Our target is the tRNA threonylcarbamoyladenosine biosynthesis protein TsaE from Candidatus Endolissoclinum faulkneri: MLKYVLLDNLNATQNLASFLAKRATIGMAILLKGSLGAGKTELSRAFVRAWLNEPNAEVPSPSFTMVQFYESTRGTVCHCDLYYLSNPGQIDGLGLEEAFDESIVLVEWPDQLGMHIPFNRLELTLEVCDSCEWRIANLIPYGTWINHFSDLNKLFLDF

We start from this nanobody, numbered sequentially along its chain: QVQLVESGGGLVQAGGSLRLSCAASGLTSSIKFMGWFRQAPGKEREFVAAIARKDFTIYADSVKGRFTISRDNSKNTQYLQMNSLKPEDTAVYYCAAGTSNIITDEAFYPYWGQGTQVTVSS

Modelled complex:
Amino acid sequence: MLKYVLLDNLNATQNLASFLAKRATIGMAILLKGSLGAGKTELSRAFVRAWLNEPNAEVPSPSFTMVQFYESTRGTVCHCDLYYLSNPGQIDGLGLEEAFDESIVLVEWPDQLGMHIPFNRLELTLEVCDSCEWRIANLIPYGTWINHFSDLNKLFLDF
Amino acid sequence: QVQLVESGGGLVQAGGSLRLSCAASGLTSSIKFMGWFRQAPGKEREFVAAIARKDFTIYADSVKGRFTISRDNSKNTQYLQMNSLKPEDTAVYYCAAGTSNIITDEAFYPYWGQGTQVTVSS
């Protein structure tokens, strides 16, 4: 079932990221779609900070390195950005199949994954309102992500 | 207290147009958006469109390109312009006001109008 969430300020984005980080377990993925500047990296950064419980952690964009790992006692988050991927064969060299099994994987620009798209994923599309600085998050859960959508209303009742 | 009153429903032939109005009173700063839902006979109520502050609009896929939501803040009234109507658009249309960031789920709309019937004949 399709869910649309209004992100009308940075706190709304941080609250969504924290909600996802609290429910995520190893073997889950989040596929972040949206145009350049839509806020994919900001959401990823907020997720990693919430996962690590380190609100000021440095989370640089992995656009050029393609992959960055964040280790903790809860497990590992793999932050991946496929913007500069030039051919599908490069995916095998990134270690993503192992990462999908052994960590939480955040993928920016996931259309580049092709046949490597994991079953256990959340598809999260960000759309921008240029005139109002707001975003709309479109959430499509697959696999175990489906089980967490009944709790979404509790997160946003206090907004 | 928030009150919402719909008007403008009626009977129209397929391909025709209608404009629904929702007059609002008692709106508070906790209202994030105004929306329209519809319920066809024997069906669950479904999201149609919503408008947020600064006129940001969201539409259900089934009505994109045919329906336009708008509002006149000076009159505390919102409108749903419905063009290229189809028999499948036949429903009771409800105006609603939402306080949560969840746009498309009726559970997050605490305030509702009485509904106005729209009937599209073939």

The structures and binding effects that follow may be plausible, but all are computed, not measured.

We begin with N101H, I102V and D105Y in the binder's CDR3, and predicted affinity falls. Originally, N101 hydrogen-bonds to the target's L6 backbone and D8, I102 rests against its helical L152 and F156, and D105 forms a salt bridge with its K3. The variant cannot be placed reliably, so we can't say which change hurts. The starting design remains the current lead.

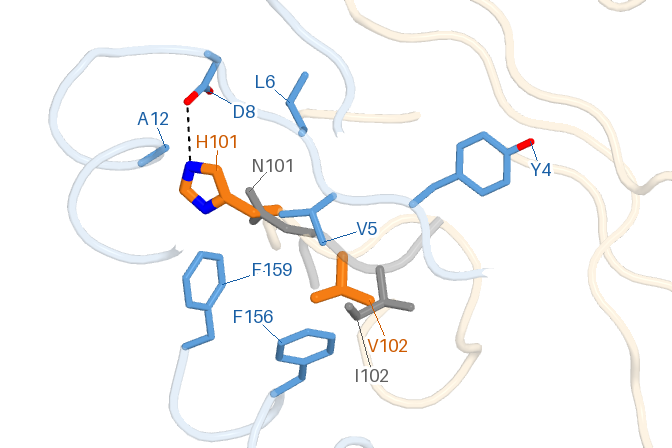
N101H and I102V near target L6, D8 and F156, with old side chains gray, new ones orange and target residues blue. Dashes in these pictures mark polar contacts in a single prediction; the description keeps to bonds found in a majority of the models.

Round two tries R53P, F56L and I58K in CDR2, giving a poorer predicted binder. The original residues cover a largely hydrophobic target patch comprising Y4, C129, C132, W134 and I136. The new arrangement is uncertain, though proline's rigidity, the lost ring or lysine's charge could each be responsible.

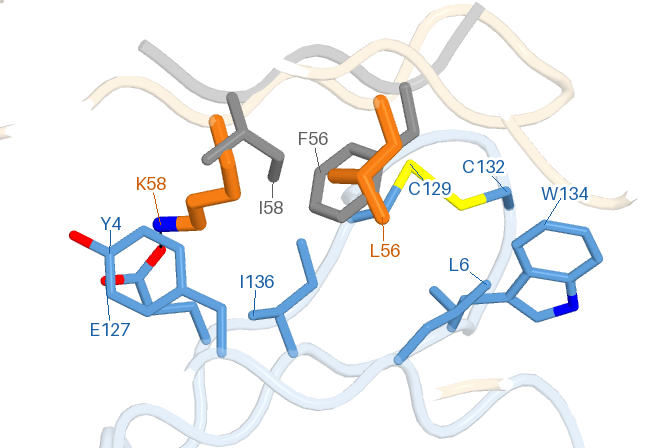
F56L and I58K beside target Y4, C129, W134 and I136.

With R53W in CDR2 and F108P in CDR3, predicted affinity is essentially unchanged. Tryptophan leans on the target's W134 as arginine does, while proline nearly loses phenylalanine's contact with target N153. Both positions seem tolerant, unless their effects cancel. We keep neither mutation.

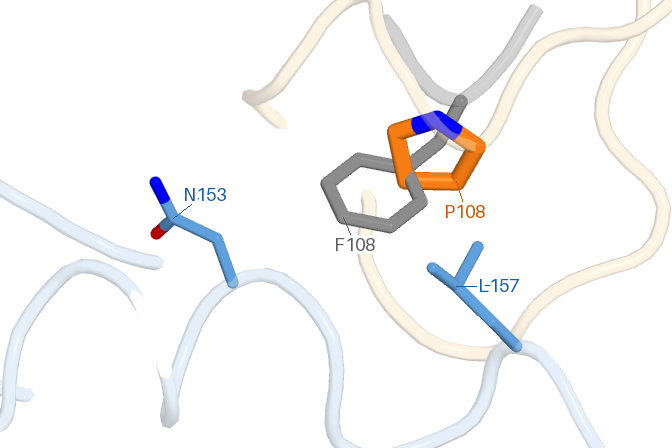
F108P with target N153 and L157.

Next come I58L and I103Y, which are predicted to weaken binding. In the current lead, I58 touches the target's Y4 and I136, while I103, in CDR3, pairs backbone to backbone with that Y4 and also contacts target L6. Tyrosine may be too bulky here, but there is no dependable model of the variant complex to check.

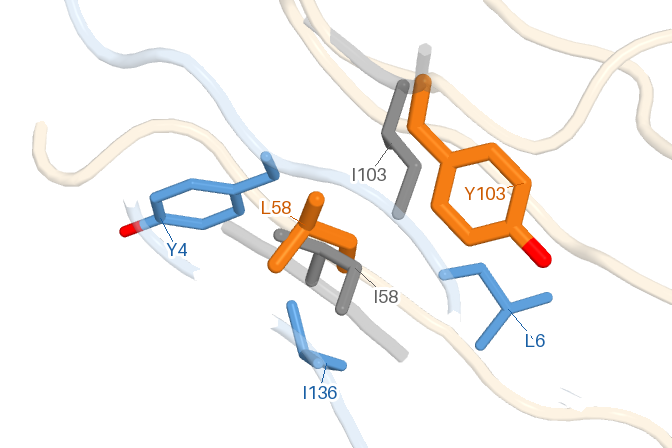
I103Y and I58L near target Y4, L6 and I136.

F108Q alone leaves predicted affinity about level. Glutamine only grazes the target's N153, which the binder's I102 now reaches. The aromatic ring therefore looks dispensable, but the current lead stays.

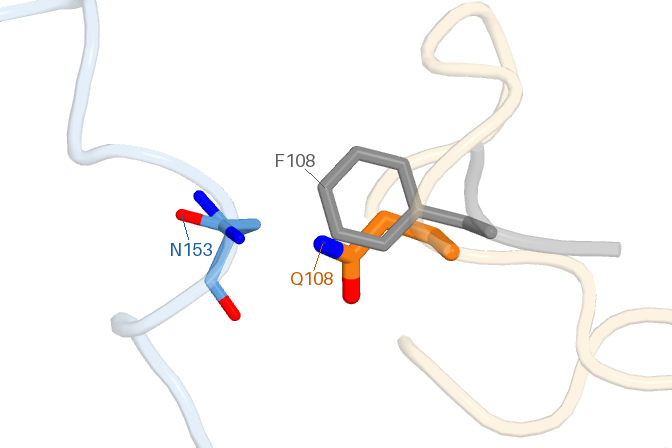
F108Q next to target N153.

Round six combines I58A, N101M and D105Q for a predicted loss. Alanine shortens the side chain facing the target's Y4 and I136, methionine lacks the amide that bonds to its L6 and D8, and glutamine lacks the charge that pairs with its K3. Any of these could matter, as the variant's position is unresolved.

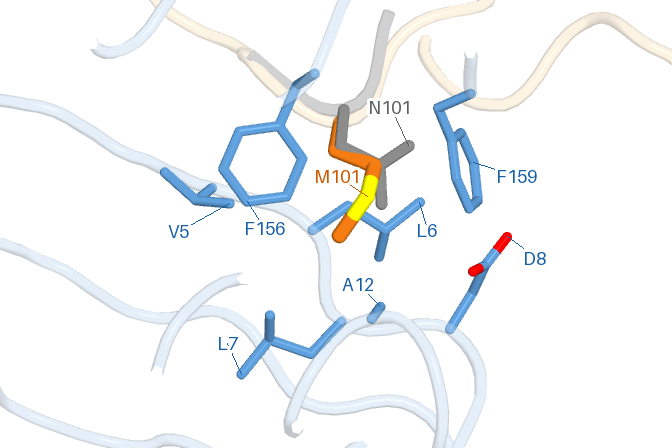
N101M among target L6, D8 and F156.

T104N, in CDR3, is expected to enhance affinity greatly. Threonine simply lies against the target's Y4. Asparagine keeps that contact, adds target K3, and hydrogen-bonds to the target backbone at L2 and Y4. The binder's F47 also meets Y4. The longer amide side chain probably helps by fastening CDR3 farther along the target's N-terminal strand. This becomes the current lead.

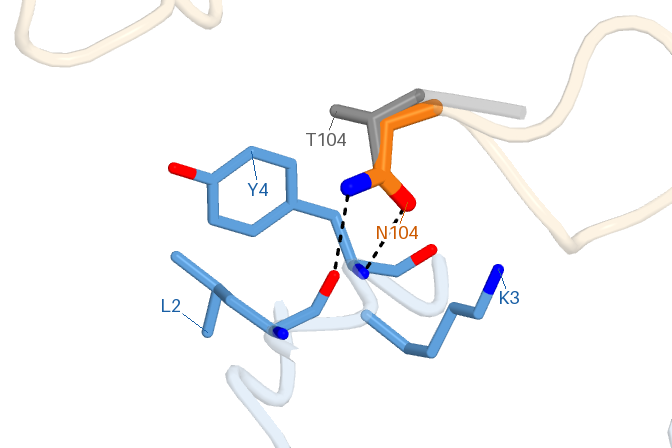
T104N alongside target L2, K3 and Y4.

On that background, A52T, F56M and I58V in CDR2 bring a large predicted gain. T52 settles against the target's W134, which alanine hardly reaches. M56 retains the ring's contacts with target C129, W134, R135 and I136 and adds V128, perhaps because a flexible chain follows this surface better. V58 still meets target Y4 and I136. Elsewhere, the binder's K32 presses against target L6 and D8, and its S100 bonds to the target's F156 backbone, though its F47 leaves Y4. We carry all three mutations forward without knowing their separate shares.

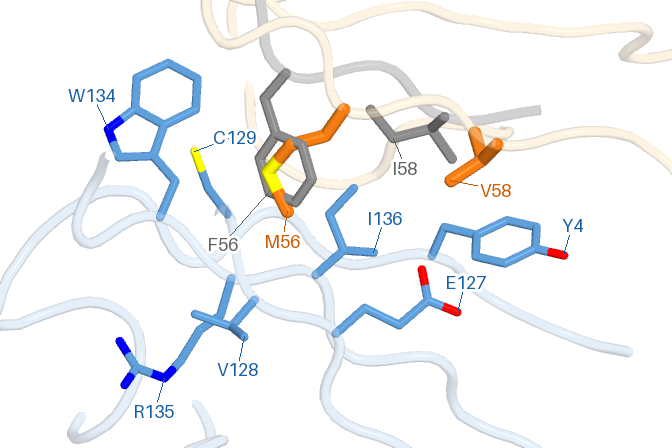
F56M and I58V with target Y4, V128, W134 and I136.

Round nine introduces D105S and F108N, and predicted affinity rises. By now, D105 hydrogen-bonds to the target's N153; serine keeps that bond and also nestles against the residue. N108 trades the ring's contacts with target N153, F156 and L157 for a hydrogen bond to the N153 backbone. Small, neutral polar groups apparently suit this side of the helix, and both join the current lead.

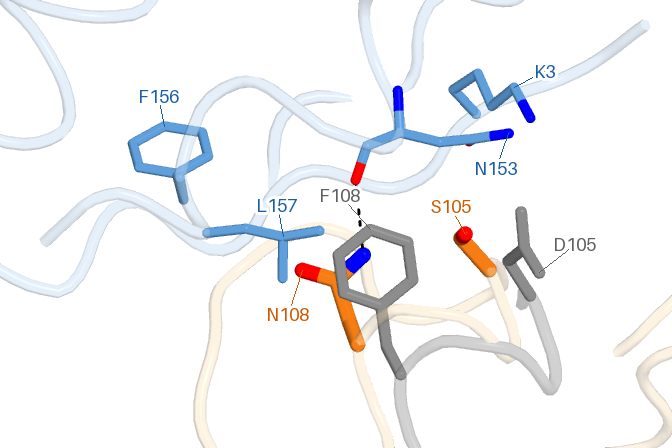
F108N and D105S near target K3, N153, F156 and L157.

S100N, N101A and I102D are together expected to reduce affinity. Position 100 loses its bond to the target's F156 backbone, and A101 keeps the backbone pairing with target L6 but forfeits the side-chain bonds to L6 and D8. D102 gains a salt bridge with target K3 while giving up V5, L152 and N153. The new charge pair seemingly cannot repay those losses.

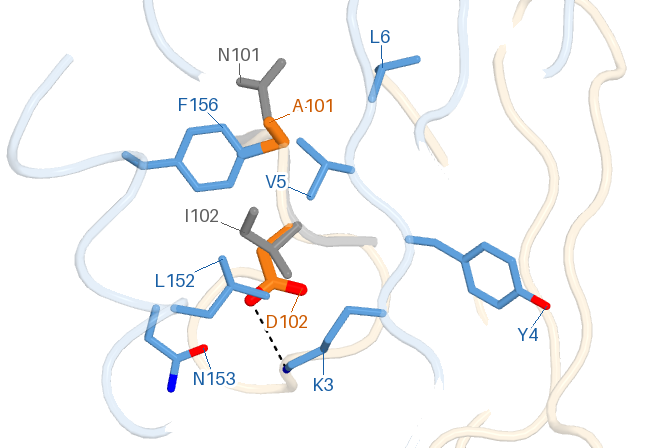
N101A and I102D beside target K3, L6, L152 and F156.

R53Q and I103L make little difference to predicted binding. Q53 all but lets go of the target's W134. L103 preserves the backbone pairing with target Y4 and the contact with L6, exchanging I136 for V5. A similarly sized aliphatic residue appears acceptable here, but neither mutation is adopted.

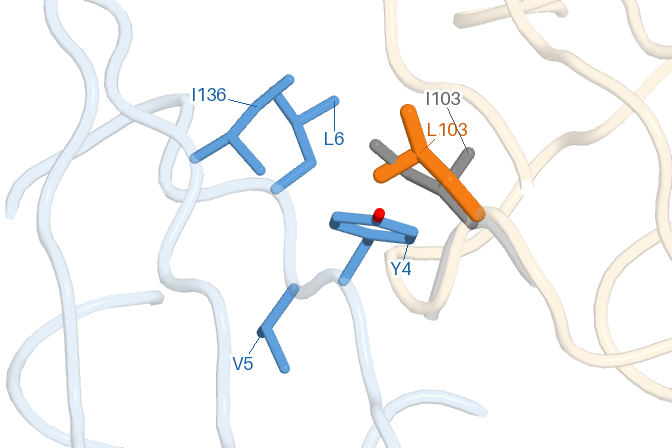
I103L among target Y4, V5, L6 and I136.

With T52A, S100G and I103K, predicted affinity falls sharply. In the current lead, T52 contacts the target's W134, S100 bonds to its F156 backbone, and I103 sits among its Y4, L6 and I136. Burying a lysine there is a plausible culprit, but the variant has no trustworthy placement, and the other mutations remove contacting groups too.

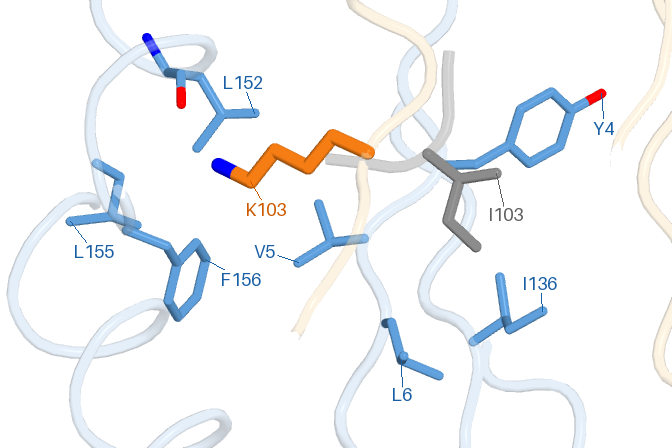
I103K, laid onto the earlier design's pose, near target Y4, L6 and I136.

Round thirteen makes just T52V, a predicted loss. Valine still touches the target's W134 and adds its L6, but the binder's K54 comes away from target C132 and W134, and its M56 also leaves W134. Since valine and threonine are so alike in shape, the hydroxyl may help position CDR2.

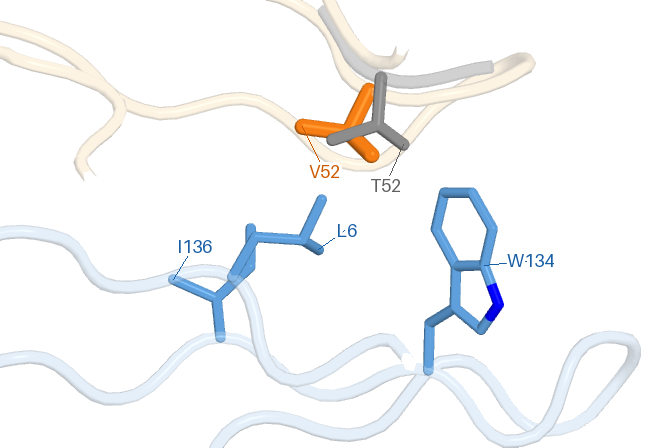
T52V with target L6, W134 and I136.

Pairing F33Y in CDR1 with I102H is predicted to weaken binding. Either ring at 33 contacts the target's L6. Histidine reaches target K3 and hydrogen-bonds to N153 but abandons V5 and F156, while the binder's N108 loses its bond to the helix. Poorer hydrophobic packing is a likely cause, though F33Y cannot be cleared.

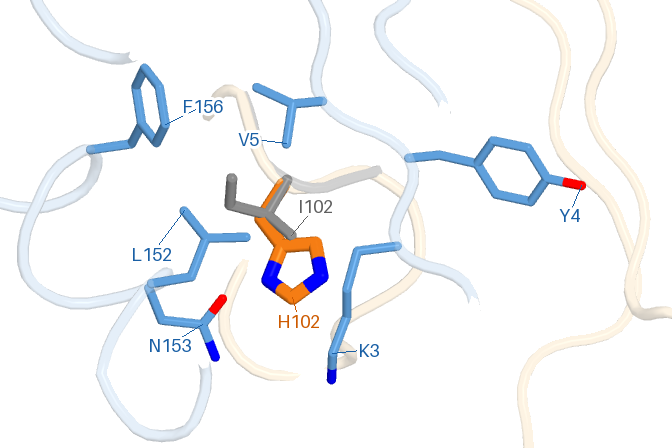
I102H near target K3, V5, L152, N153 and F156.

I102V with S105R yields a poorer predicted binder. The shorter valine retains only the target's F156, losing V5, L152 and N153. Arginine bonds to that N153's backbone, but the binder's N108 no longer does. This again suggests that isoleucine's reach matters, without isolating it.

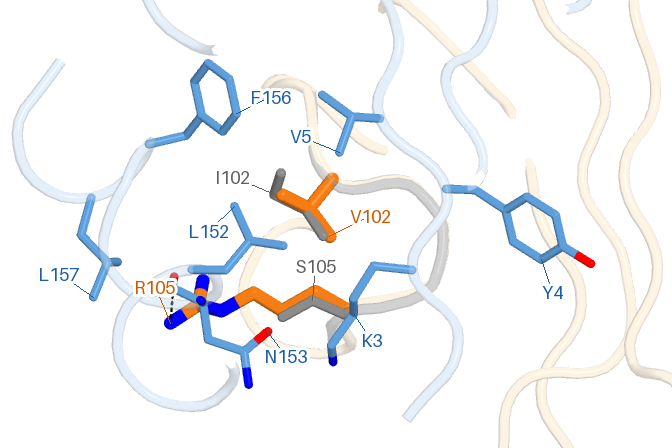
I102V and S105R beside target V5, L152, N153 and F156.

Now take M56I and S105D: predicted affinity falls. Branched isoleucine holds on to the target's C129 and I136 but misses V128, W134 and R135, and the binder's V58 slips off I136. Aspartate preserves serine's contacts with target N153, so suspicion rests mainly on position 56, although the added charge could contribute.

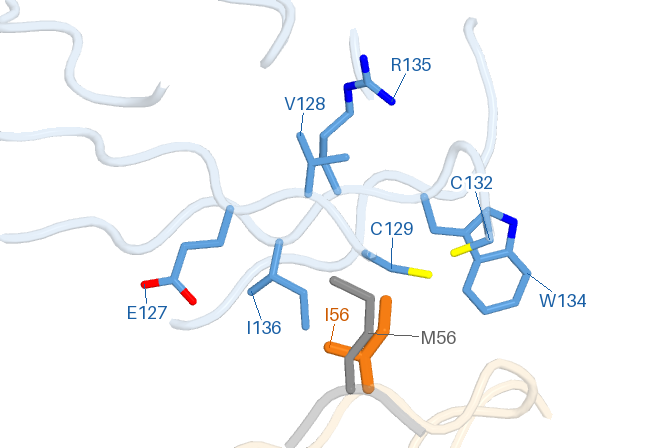
M56I among target V128, C129, W134, R135 and I136.

Round seventeen brings K32Q in CDR1, T52Y and N101Y, and a large predicted loss. Q32 gives up the salt bridge with the target's D8 and finds no lasting partner. Both tyrosines hydrogen-bond to D8, yet asparagine's side-chain bond to the target's L6 backbone disappears, as do the binder's K54 contacts with target C132 and W134. Bulky neutral rings may crowd the site without replacing the charge pair.

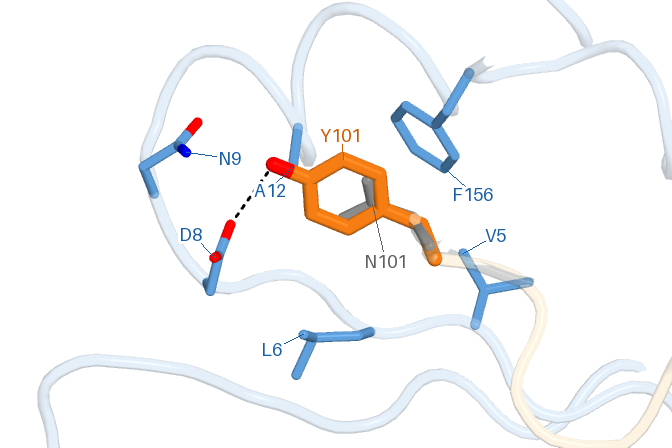
N101Y alongside target L6, D8 and F156.

V58A and I103V are expected to reduce affinity. Both smaller residues still touch the target's Y4, and the backbone pairing survives, but both lose its I136, and V103 also loses its L6. The hydrophobic patch is probably left underfilled, and the current lead stands.

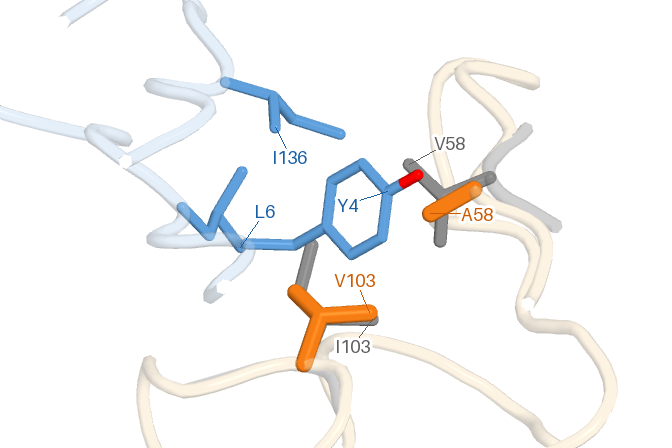
I103V and V58A with target Y4, L6 and I136.

The best design is the one from round nine, carrying A52T, F56M, I58V, T104N, D105S and F108N. It is a far better predicted binder than the start, and its interface is modelled with confidence.

Here is its sequence: QVQLVESGGGLVQAGGSLRLSCAASGLTSSIKFMGWFRQAPGKEREFVAAITRKDMTVYADSVKGRFTISRDNSKNTQYLQMNSLKPEDTAVYYCAAGTSNIINSEANYPYWGQGTQVTVSS

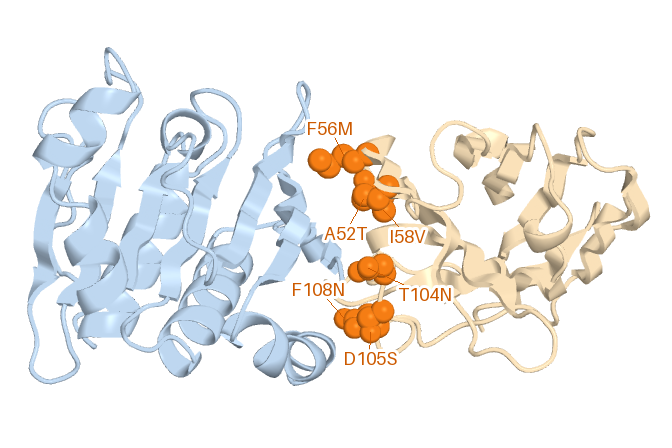
The whole final complex, with the target pale blue, the binder pale orange and side chains that differ from the start as orange spheres.

So what does this target want? The predictions favor a CDR3 that runs along its N-terminal strand, with binder positions 101 and 103 pairing with the backbone of target L6 and Y4. Asparagines at 101 and 104 reinforce that pairing, and T104N is the clearest individual predicted gain. Between them, the models prefer substantial aliphatic side chains: isoleucine at 102 against the target's V5, L152 and F156, and isoleucine or perhaps leucine at 103.

Around that core, they favor lysine at 32 opposite the target's D8, threonine at 52 against its W134, flexible methionine at 56 across its V128 to I136 surface, and a valine-sized group at 58 to reach its I136. Small polar residues at 105 and 108 suit its N153, although 108, like 53, seems forgiving. Many of these preferences rest on combined mutations. With that caution, the predictions argue against shrinking or charging the hydrophobic positions 102 and 103, replacing N101, removing the hydroxyl at 52, or giving up established packing for a new polar contact.